**Supplementary Note: Sequence changes in a three-helix minibinder against a Vps16 C-terminal domain-containing protein**

The surface covered by the binder is a largely helical patch near the start of the target chain. It runs from Q7 through Y8, C11, V12, R14, Y15, L18, R19, L21, S22, L23 and A25 to L26, then into a short loop at S27 and E28. It is mostly greasy, with two basic residues, R14 and R19, set among the nonpolar ones. The target is a Vps16 C-terminal domain-containing protein from Neoptera, and the sequence shown may be only one domain of it. The binder is a 64-residue minibinder with three helices. Every structure here, and every verdict on whether a mutation strengthens, weakens or maintains binding, comes from computation and not from experiment. Each round starts from the current lead, which is replaced only when a variant is predicted to bind better.

Target sequence: MNQMCIQYLACVSRYWWLRILSLAALSEWSELDKFSKTKKSPIGYEPFVDVCLKYDKRSEAQKYLTRVKDDLKVKYYLKLGMLEEANNVATEHRDVQALLFVQSRCGTAEKTLSDRIDATIAQLTAKK

Starting binder sequence: NEEISEEFRKRELRRLLKGLIKLDRSGKSFEEVLDLIDEMMESKNEEEFKKLAKEAFEIIKKAQ

This is the structural model for those sequences.
């Protein structure tokens, strides 16, 4: 990859960051959604979720979660309090550490989920 | 005061964003404008904000 291609990609990435930050600061949530769909983001979709969370726009943040990088989905589902979805992803990945992380967010109201996580971990660790 | 200043900041950012999009669509360099807008978003001084915005608009205008 030559120098001009690298500089162009860096500049486009900064443009996407700026536009996301500006639209969020301007409370243009519909325009942010539209921008996210114009083409594939060169900086991913984590920034879209991050700005929505910064401004306490949880319903808007949910629009971007399926497009977040797969290995970050558990983290972002947990940031939004979506424990069942986080568990589903962690289970699909057979990721015991992620399951423990989801379980750490379970309070008294989530006892059924916590018990299911215990069972899942037991199953994953019982045989190689 | 803060409300009036915040309204002004939003209006200026909206105008600059439109200019930046035009530079991008025209295939013209927008890196210097990006640098100024980044600095504006970090600014807490109203006079500095206005100065940076004016500088960014001049660059956009000259590129048109």
């Amino acid at each position: 990859m030559n120098q001009m291609c690298i500089q162009y990609l860096a500049c486009v990435s900064r443009y996407w960051w700026l536009r996301i930050l500006s639209l969020a600061a301007l409370s243009e949530w519909s325009e942010l959604d539209k921008f996210s769909k114009t083409k594939k983001s060169p900086i991913g979709y984590e920034p879209f979720v991050d700005v929505c969370l910064k401004y306490d726009k949880r319903s808007e943040a949910q629009k971007y979660l399926t497009r977040v990088k797969d290995d970050l989905k558990v983290k972002y589902y947990l940031k939004l309090g979506m424990l069942e979805e986080a568990n589903n992803v962690a289970t699909e990945h057979r990721d015991v550490q992620a399951l423990l992380f989801v379980q750490s967010r379970c309070g008294t109201a989530e006892k059924t989920l916590s018990d299911r996580i215990d069972a899942t971990i037991a199953q994953l660790t019982a045989k190689k | 005061n803060e409300e009036i200043s915040e309204e002004f900041r939003k209006r200026e950012l909206r105008r600059l964003l439109k200019g930046l999009i035009k530079l991008d669509r025209s295939g013209k360099s927008f890196e210097e404008v990006l640098d100024l807008i980044d600095e504006m978003m970090e600014s807490k001084n109203e006079e500095e904000f206005k100065k940076l915005a004016k500088e960014a608009f001049e660059i956009i205008k000259k590129a048109q």

Round 1. The mutation is I21V, on helix 1 of the starting design. Carrying I21V, the binder is predicted to bind worse than the current lead, so the starting design stays. Valine is slightly smaller than isoleucine and equally nonpolar. Neither version has a reliably modelled placement on the target, so contacts cannot explain the result.

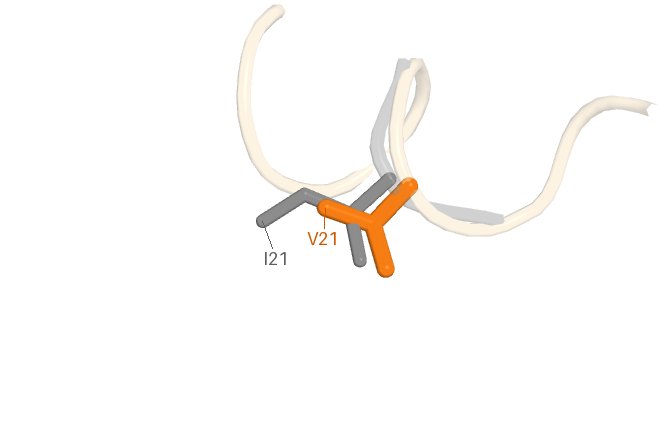
Close-up of I21V, with the old binder laid onto the new pose, the old side chain in gray and the new one in orange; target residues would be blue, but none is close enough to be drawn. Dashes in these pictures mark polar contacts in a single prediction; a bond that most other predictions lack is treated as absent in the text.

Round 2. Two helix 2 mutations enter together, L34I and D38E. If we introduce them, what we should see, by prediction, is tighter binding, and the pair becomes the current lead. The starting design offers no dependable contacts for comparison. In the new model, I34 lies against target residues R14, Y15 and L18, while E38 forms a salt bridge with target R14. A nonpolar side chain beside Y15 and L18 and an acid beside an arginine are both sensible matches, but the round cannot divide the credit between them.

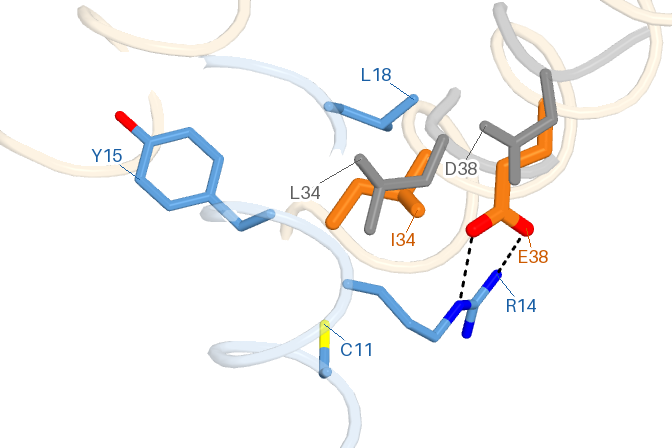
Close-up of L34I and D38E, with target residues C11, R14, Y15 and L18.

Round 3. It is the L17E variant, changed on helix 1, whose binding to the target is assessed here, and that binding is predicted to be far weaker than that of the current lead, which stays. L17 touches target residues R19, S22 and L23; with E17 the modelled placement is no longer reliable. The likely reason is that a charged side chain gives up the nonpolar contact with L23, and the nearby positive charge of R19 does not make up for it.

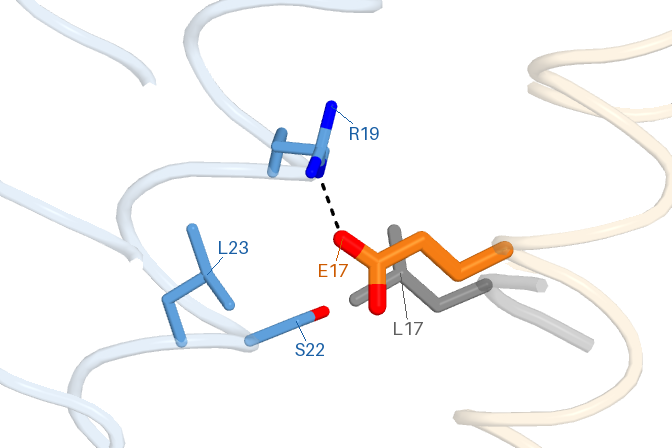
Close-up of L17E, with target residues R19, S22 and L23.

Round 4. The mutation is I37P, within helix 2. Under I37P, the predicted affinity of this binder moves sharply downward, and the lead is unchanged. I37 rests against target L18, a contact that cannot be confirmed once proline is there. Proline fits poorly inside a helix, so the damage probably reaches beyond the loss of one side chain.

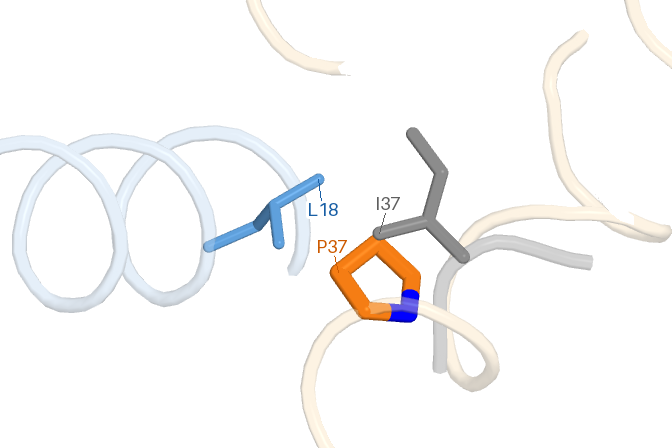
Close-up of I37P, with target residue L18.

Round 5. The mutation is I21L, on helix 1. Carrying I21L, the binder is predicted to bind worse than the current lead, which is kept. I21 sits against target R19, and L21 has no trustworthy contact in its place. Leucine and isoleucine are equal in size and both nonpolar, so the difference in branching may matter, though the contacts do not settle it.

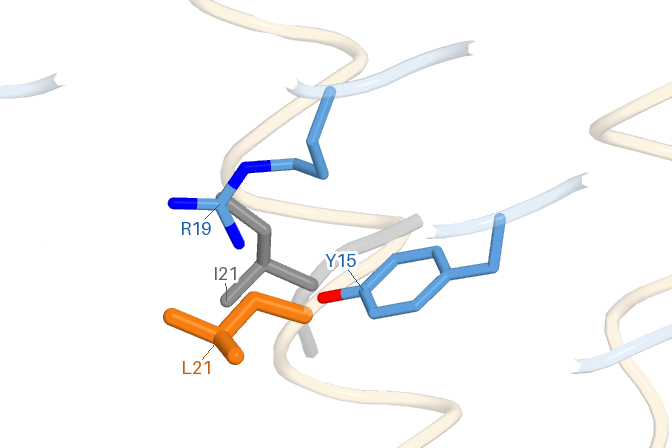
Close-up of I21L, with target residues Y15 and R19.

Round 6. I21L returns, now joined by I34L, which restores the original leucine on helix 2. If we introduce both, what we should see, by prediction, is looser binding, and the lead stands. The contacts of I21 with target R19, and of I34 with target R14, Y15 and L18, are no longer reliably modelled. Since I21L alone is already predicted to weaken binding, the share belonging to I34L remains unknown.

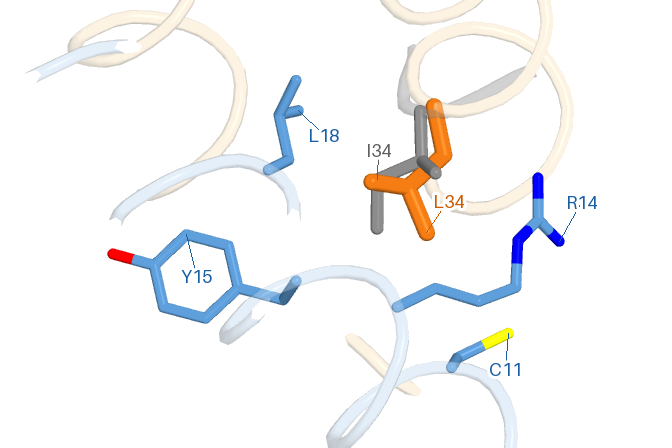
Close-up of I34L, with target residues C11, R14, Y15 and L18.

Round 7. It is the variant with L20S on helix 1 and I37V on helix 2 whose binding is assessed here, and that binding is predicted to be far weaker than that of the current lead, which remains. L20 touches target Y15 and I37 touches target L18; neither replacement has a dependable contact. Serine is small and polar, so the loss of nonpolar surface at position 20 is a plausible cause, but the two mutations are not separated.

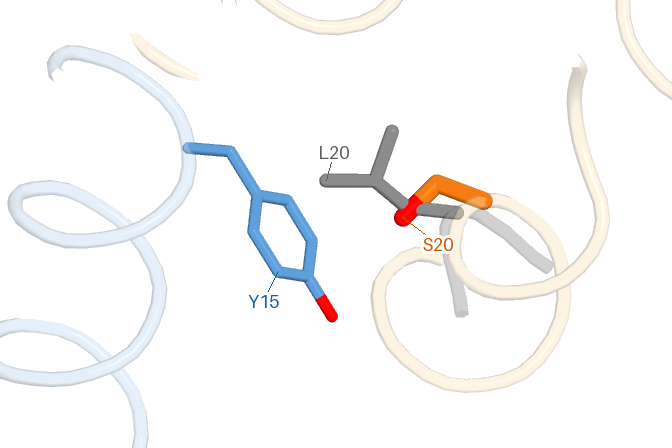
Close-up of L20S, with target residue Y15.

Round 8. The mutation is I37R, on helix 2. Under I37R, the predicted affinity of this binder moves downward, and the lead holds. The contact of I37 with target L18 gives way to an arginine with no reliable placement. A long, charged side chain is probably a poor partner for a leucine.

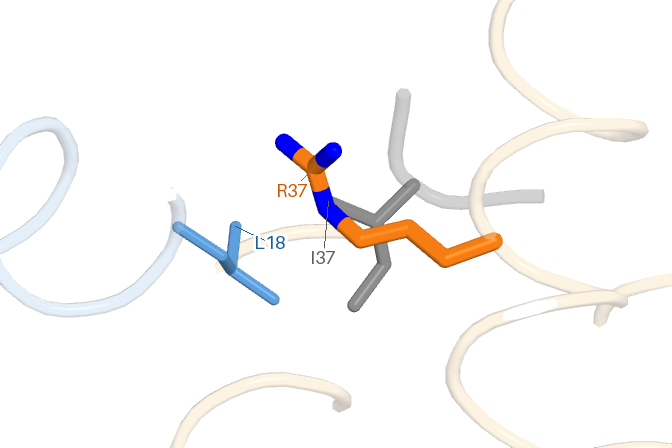
Close-up of I37R, with target residue L18.

Round 9. I21V is tried again, this time in the lead that contains I34 and E38. Carrying I21V, the binder is predicted to bind about as well as the current lead, which is retained. Both I21 and V21 rest against target R19. Keeping a nonpolar, branched side chain of similar size probably preserves what this position offers.

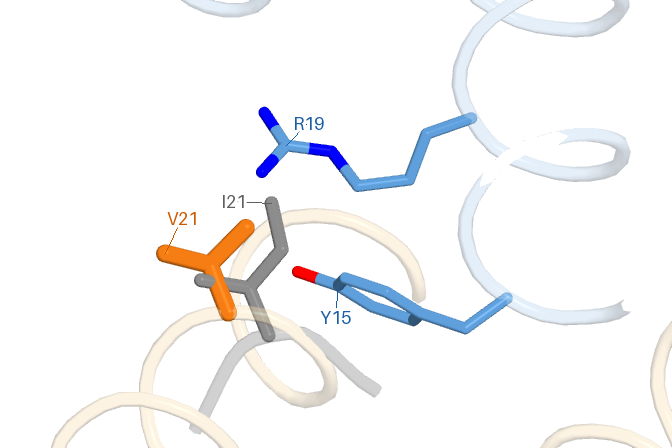
Close-up of I21V, with target residues Y15 and R19.

Round 10. The mutation is D24F, near the end of helix 1. If we introduce D24F, what we should see, by prediction, is much tighter binding, and F24 joins the current lead. D24 hydrogen-bonds to target Y15 and touches it; F24 gives up that bond but lies against both V12 and Y15. Elsewhere, L20 gains contact with target L18, while the binder's R25 comes near target R19, an unhelpful pairing of like charges. A large aromatic side chain likely suits this nonpolar and aromatic spot better than a small acid.

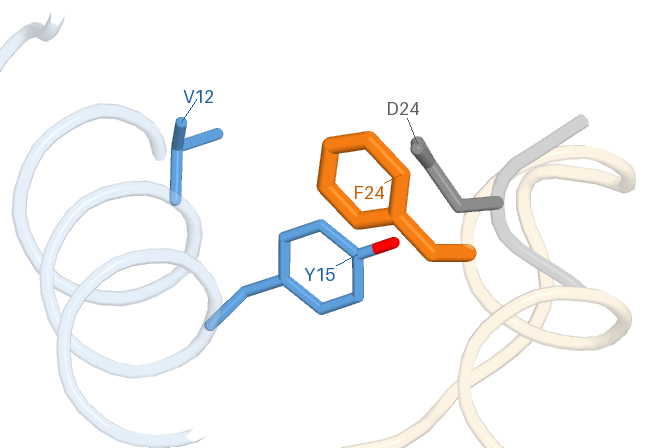
Close-up of D24F, with target residues V12 and Y15.

Round 11. It is the I21D variant whose binding to the target is assessed here, and that binding is predicted to be weaker than that of the current lead, which stays. I21 rests against target R19; D21 instead forms a salt bridge with R19 and a hydrogen bond with Y15. E31 also gains a salt bridge with target R14, and R25 no longer crowds R19. Against this, L17 loses R19 and L20 loses L18. The new polar contacts apparently do not repay the lost nonpolar ones.

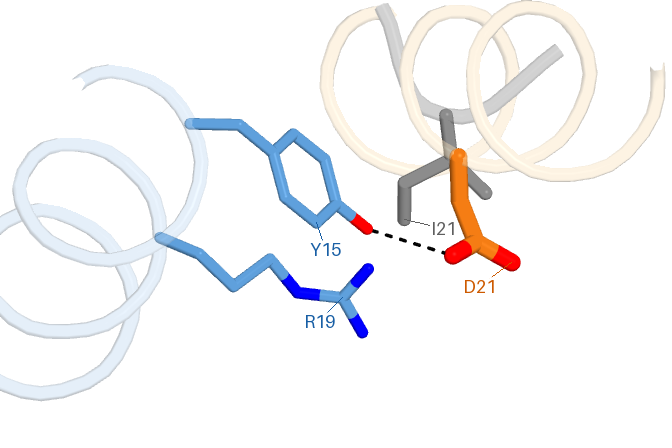
Close-up of I21D, with target residues Y15 and R19.

Round 12. The mutation is L52T, on helix 3. Under L52T, the predicted affinity of this binder moves upward, and T52 enters the current lead. Neither L52 nor T52 has a lasting contact with the target. The one recorded change lies elsewhere, where E31 gains a salt bridge with target R14. That opposite-charge pairing may help, but how position 52 would cause it is unclear.

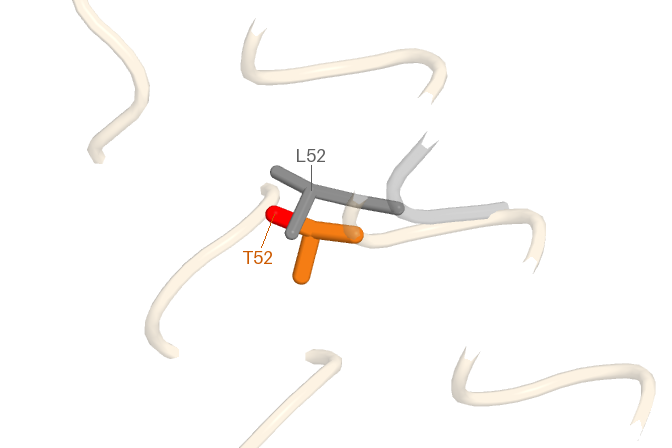
Close-up of L52T; no target residue is close enough to be drawn.

Round 13. I21D is repeated in the lead that now carries T52. Carrying I21D, the binder is predicted to bind worse than the current lead, which is unchanged. D21 again trades the isoleucine's contact for a salt bridge with target R19 and a hydrogen bond with Y15, and R25 again moves out of R19's reach. Losing nonpolar surface at position 21 remains the likeliest cost.

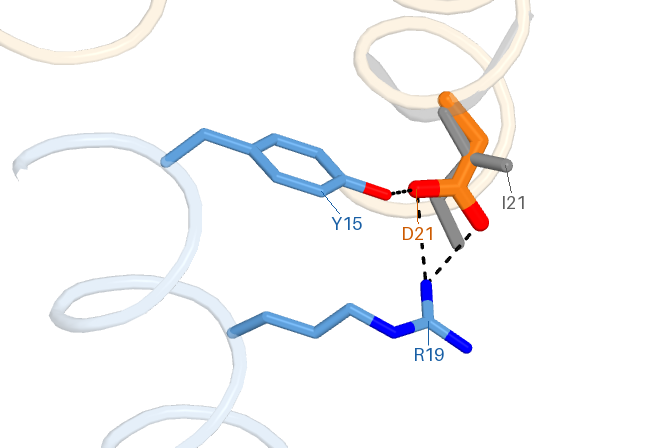
Close-up of I21D, with target residues Y15 and R19.

Round 14. K10L is added to I21D, both on helix 1. If we introduce the two together, what we should see, by prediction, is looser binding, and the lead remains. Both K10 and L10 touch target L26, while D21 makes the same polar contacts with Y15 and R19 as before. I21D alone is already predicted to be harmful, so the pair shows only that K10L does not rescue it.

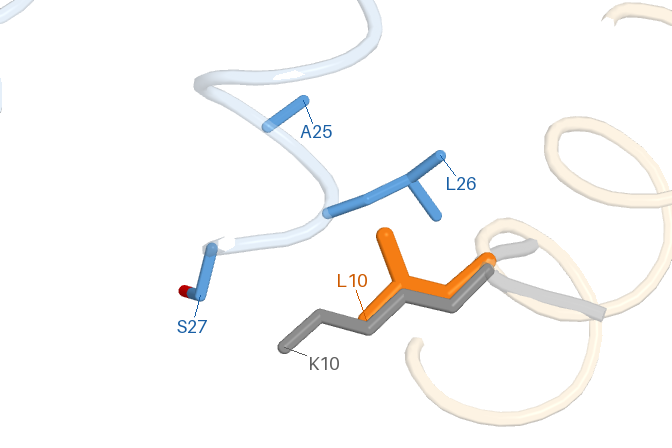
Close-up of K10L, with target residues A25, L26 and S27.

Round 15. It is the F57M variant, changed on helix 3, whose binding to the target is assessed here, and that binding is predicted to be about on par with that of the current lead, which is kept. Neither side chain has a lasting contact with the target. Both are large and nonpolar, which may be why little changes.

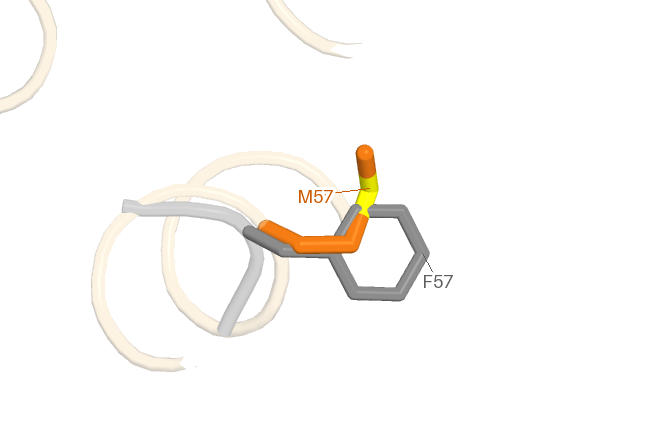
Close-up of F57M; no target residue is close enough to be drawn.

Round 16. Two mutations are combined, F30I in the loop between helices 1 and 2, and K54R on helix 3. Under this pair, the predicted affinity of the binder hardly moves, and the lead is retained. F30 touches target C11; I30 touches C11 and Y15, while E31 loses its contact with C11. Position 54 stays clear of the target and keeps its positive charge. The gain and the loss may roughly cancel.

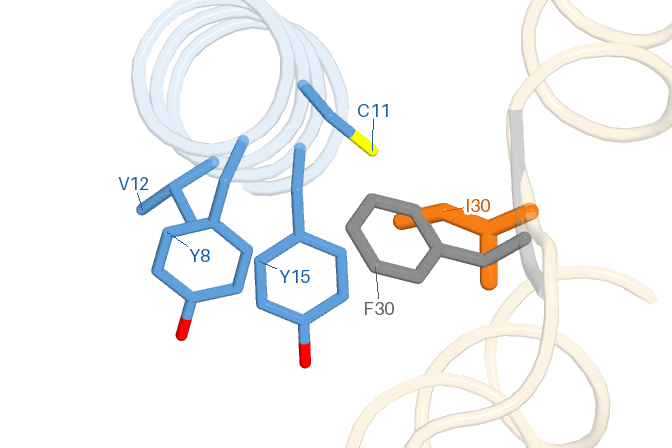
Close-up of F30I, with target residues Y8, C11, V12 and Y15.

Round 17. The mutation is L17W, on helix 1. Carrying L17W, the binder is predicted to bind worse than the current lead, which stays. L17 touches target R19 and S22; W17 touches both, adds Y15 and L18, and hydrogen-bonds to S22. The binder's R14 also gains a hydrogen bond to the backbone of target L26, F30 reaches Y15 and E38 reaches L18, while L13 loses S22. Contacts alone would not foretell this result; tryptophan's extra bulk may carry a cost they do not show.

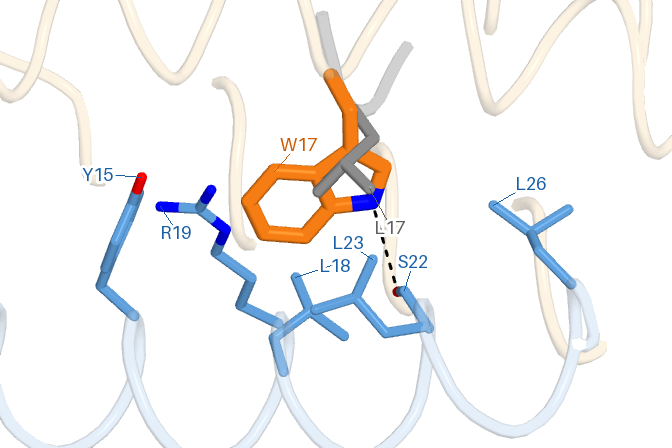
Close-up of L17W, with target residues Y15, L18, R19, S22, L23 and L26.

The best design is therefore the lead from round 12, which carries L34I, D38E, D24F and L52T. It is predicted to bind far better than the starting design, and its modelled interface is confident.

Final binder sequence: NEEISEEFRKRELRRLLKGLIKLFRSGKSFEEVIDLIEEMMESKNEEEFKKTAKEAFEIIKKAQ

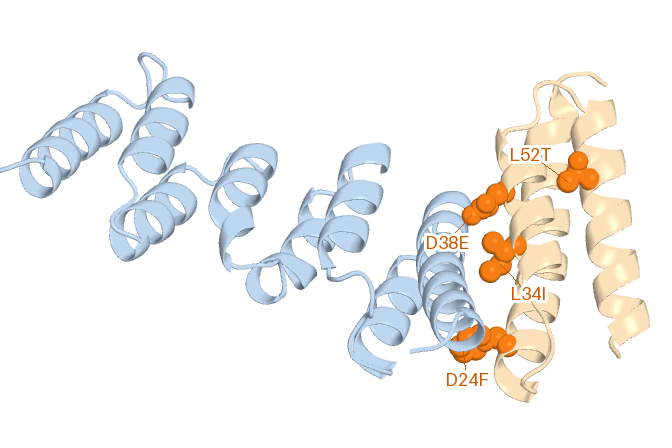
The whole final complex, with the target in pale blue, the binder in pale orange, and the side chains that differ from the start shown as orange spheres.

What this target wants, as far as the predictions show, is a nonpolar face built from helices 1 and 2, with acids placed around target R14. Position 24 favors a large aromatic side chain against V12 and Y15, the clearest single gain. Position 17 favors leucine: glutamate is too polar, and tryptophan is no improvement despite its added contacts. Position 21 favors isoleucine, with valine matching it only once I34 and E38 are present; leucine and aspartate are both disfavored, even though aspartate pairs with R19. Position 37 favors a nonpolar side chain facing L18 and tolerates neither proline nor arginine. Leucine at position 20 meets Y15 and L18, but serine was tried there only alongside I37V, so its importance is likely and not proven. I34 and E38 are favored as a pair, and E31, D35 and E38 all form salt bridges with target R14 in the final model. Helix 3 makes no lasting contact at the positions tried, yet L52T is still favored, for reasons the contacts leave open. The main things to avoid are charge in place of the nonpolar residues at 17, 21 and 37, proline within helix 2, and the assumption that a variant with more contacts will also be predicted to bind more tightly.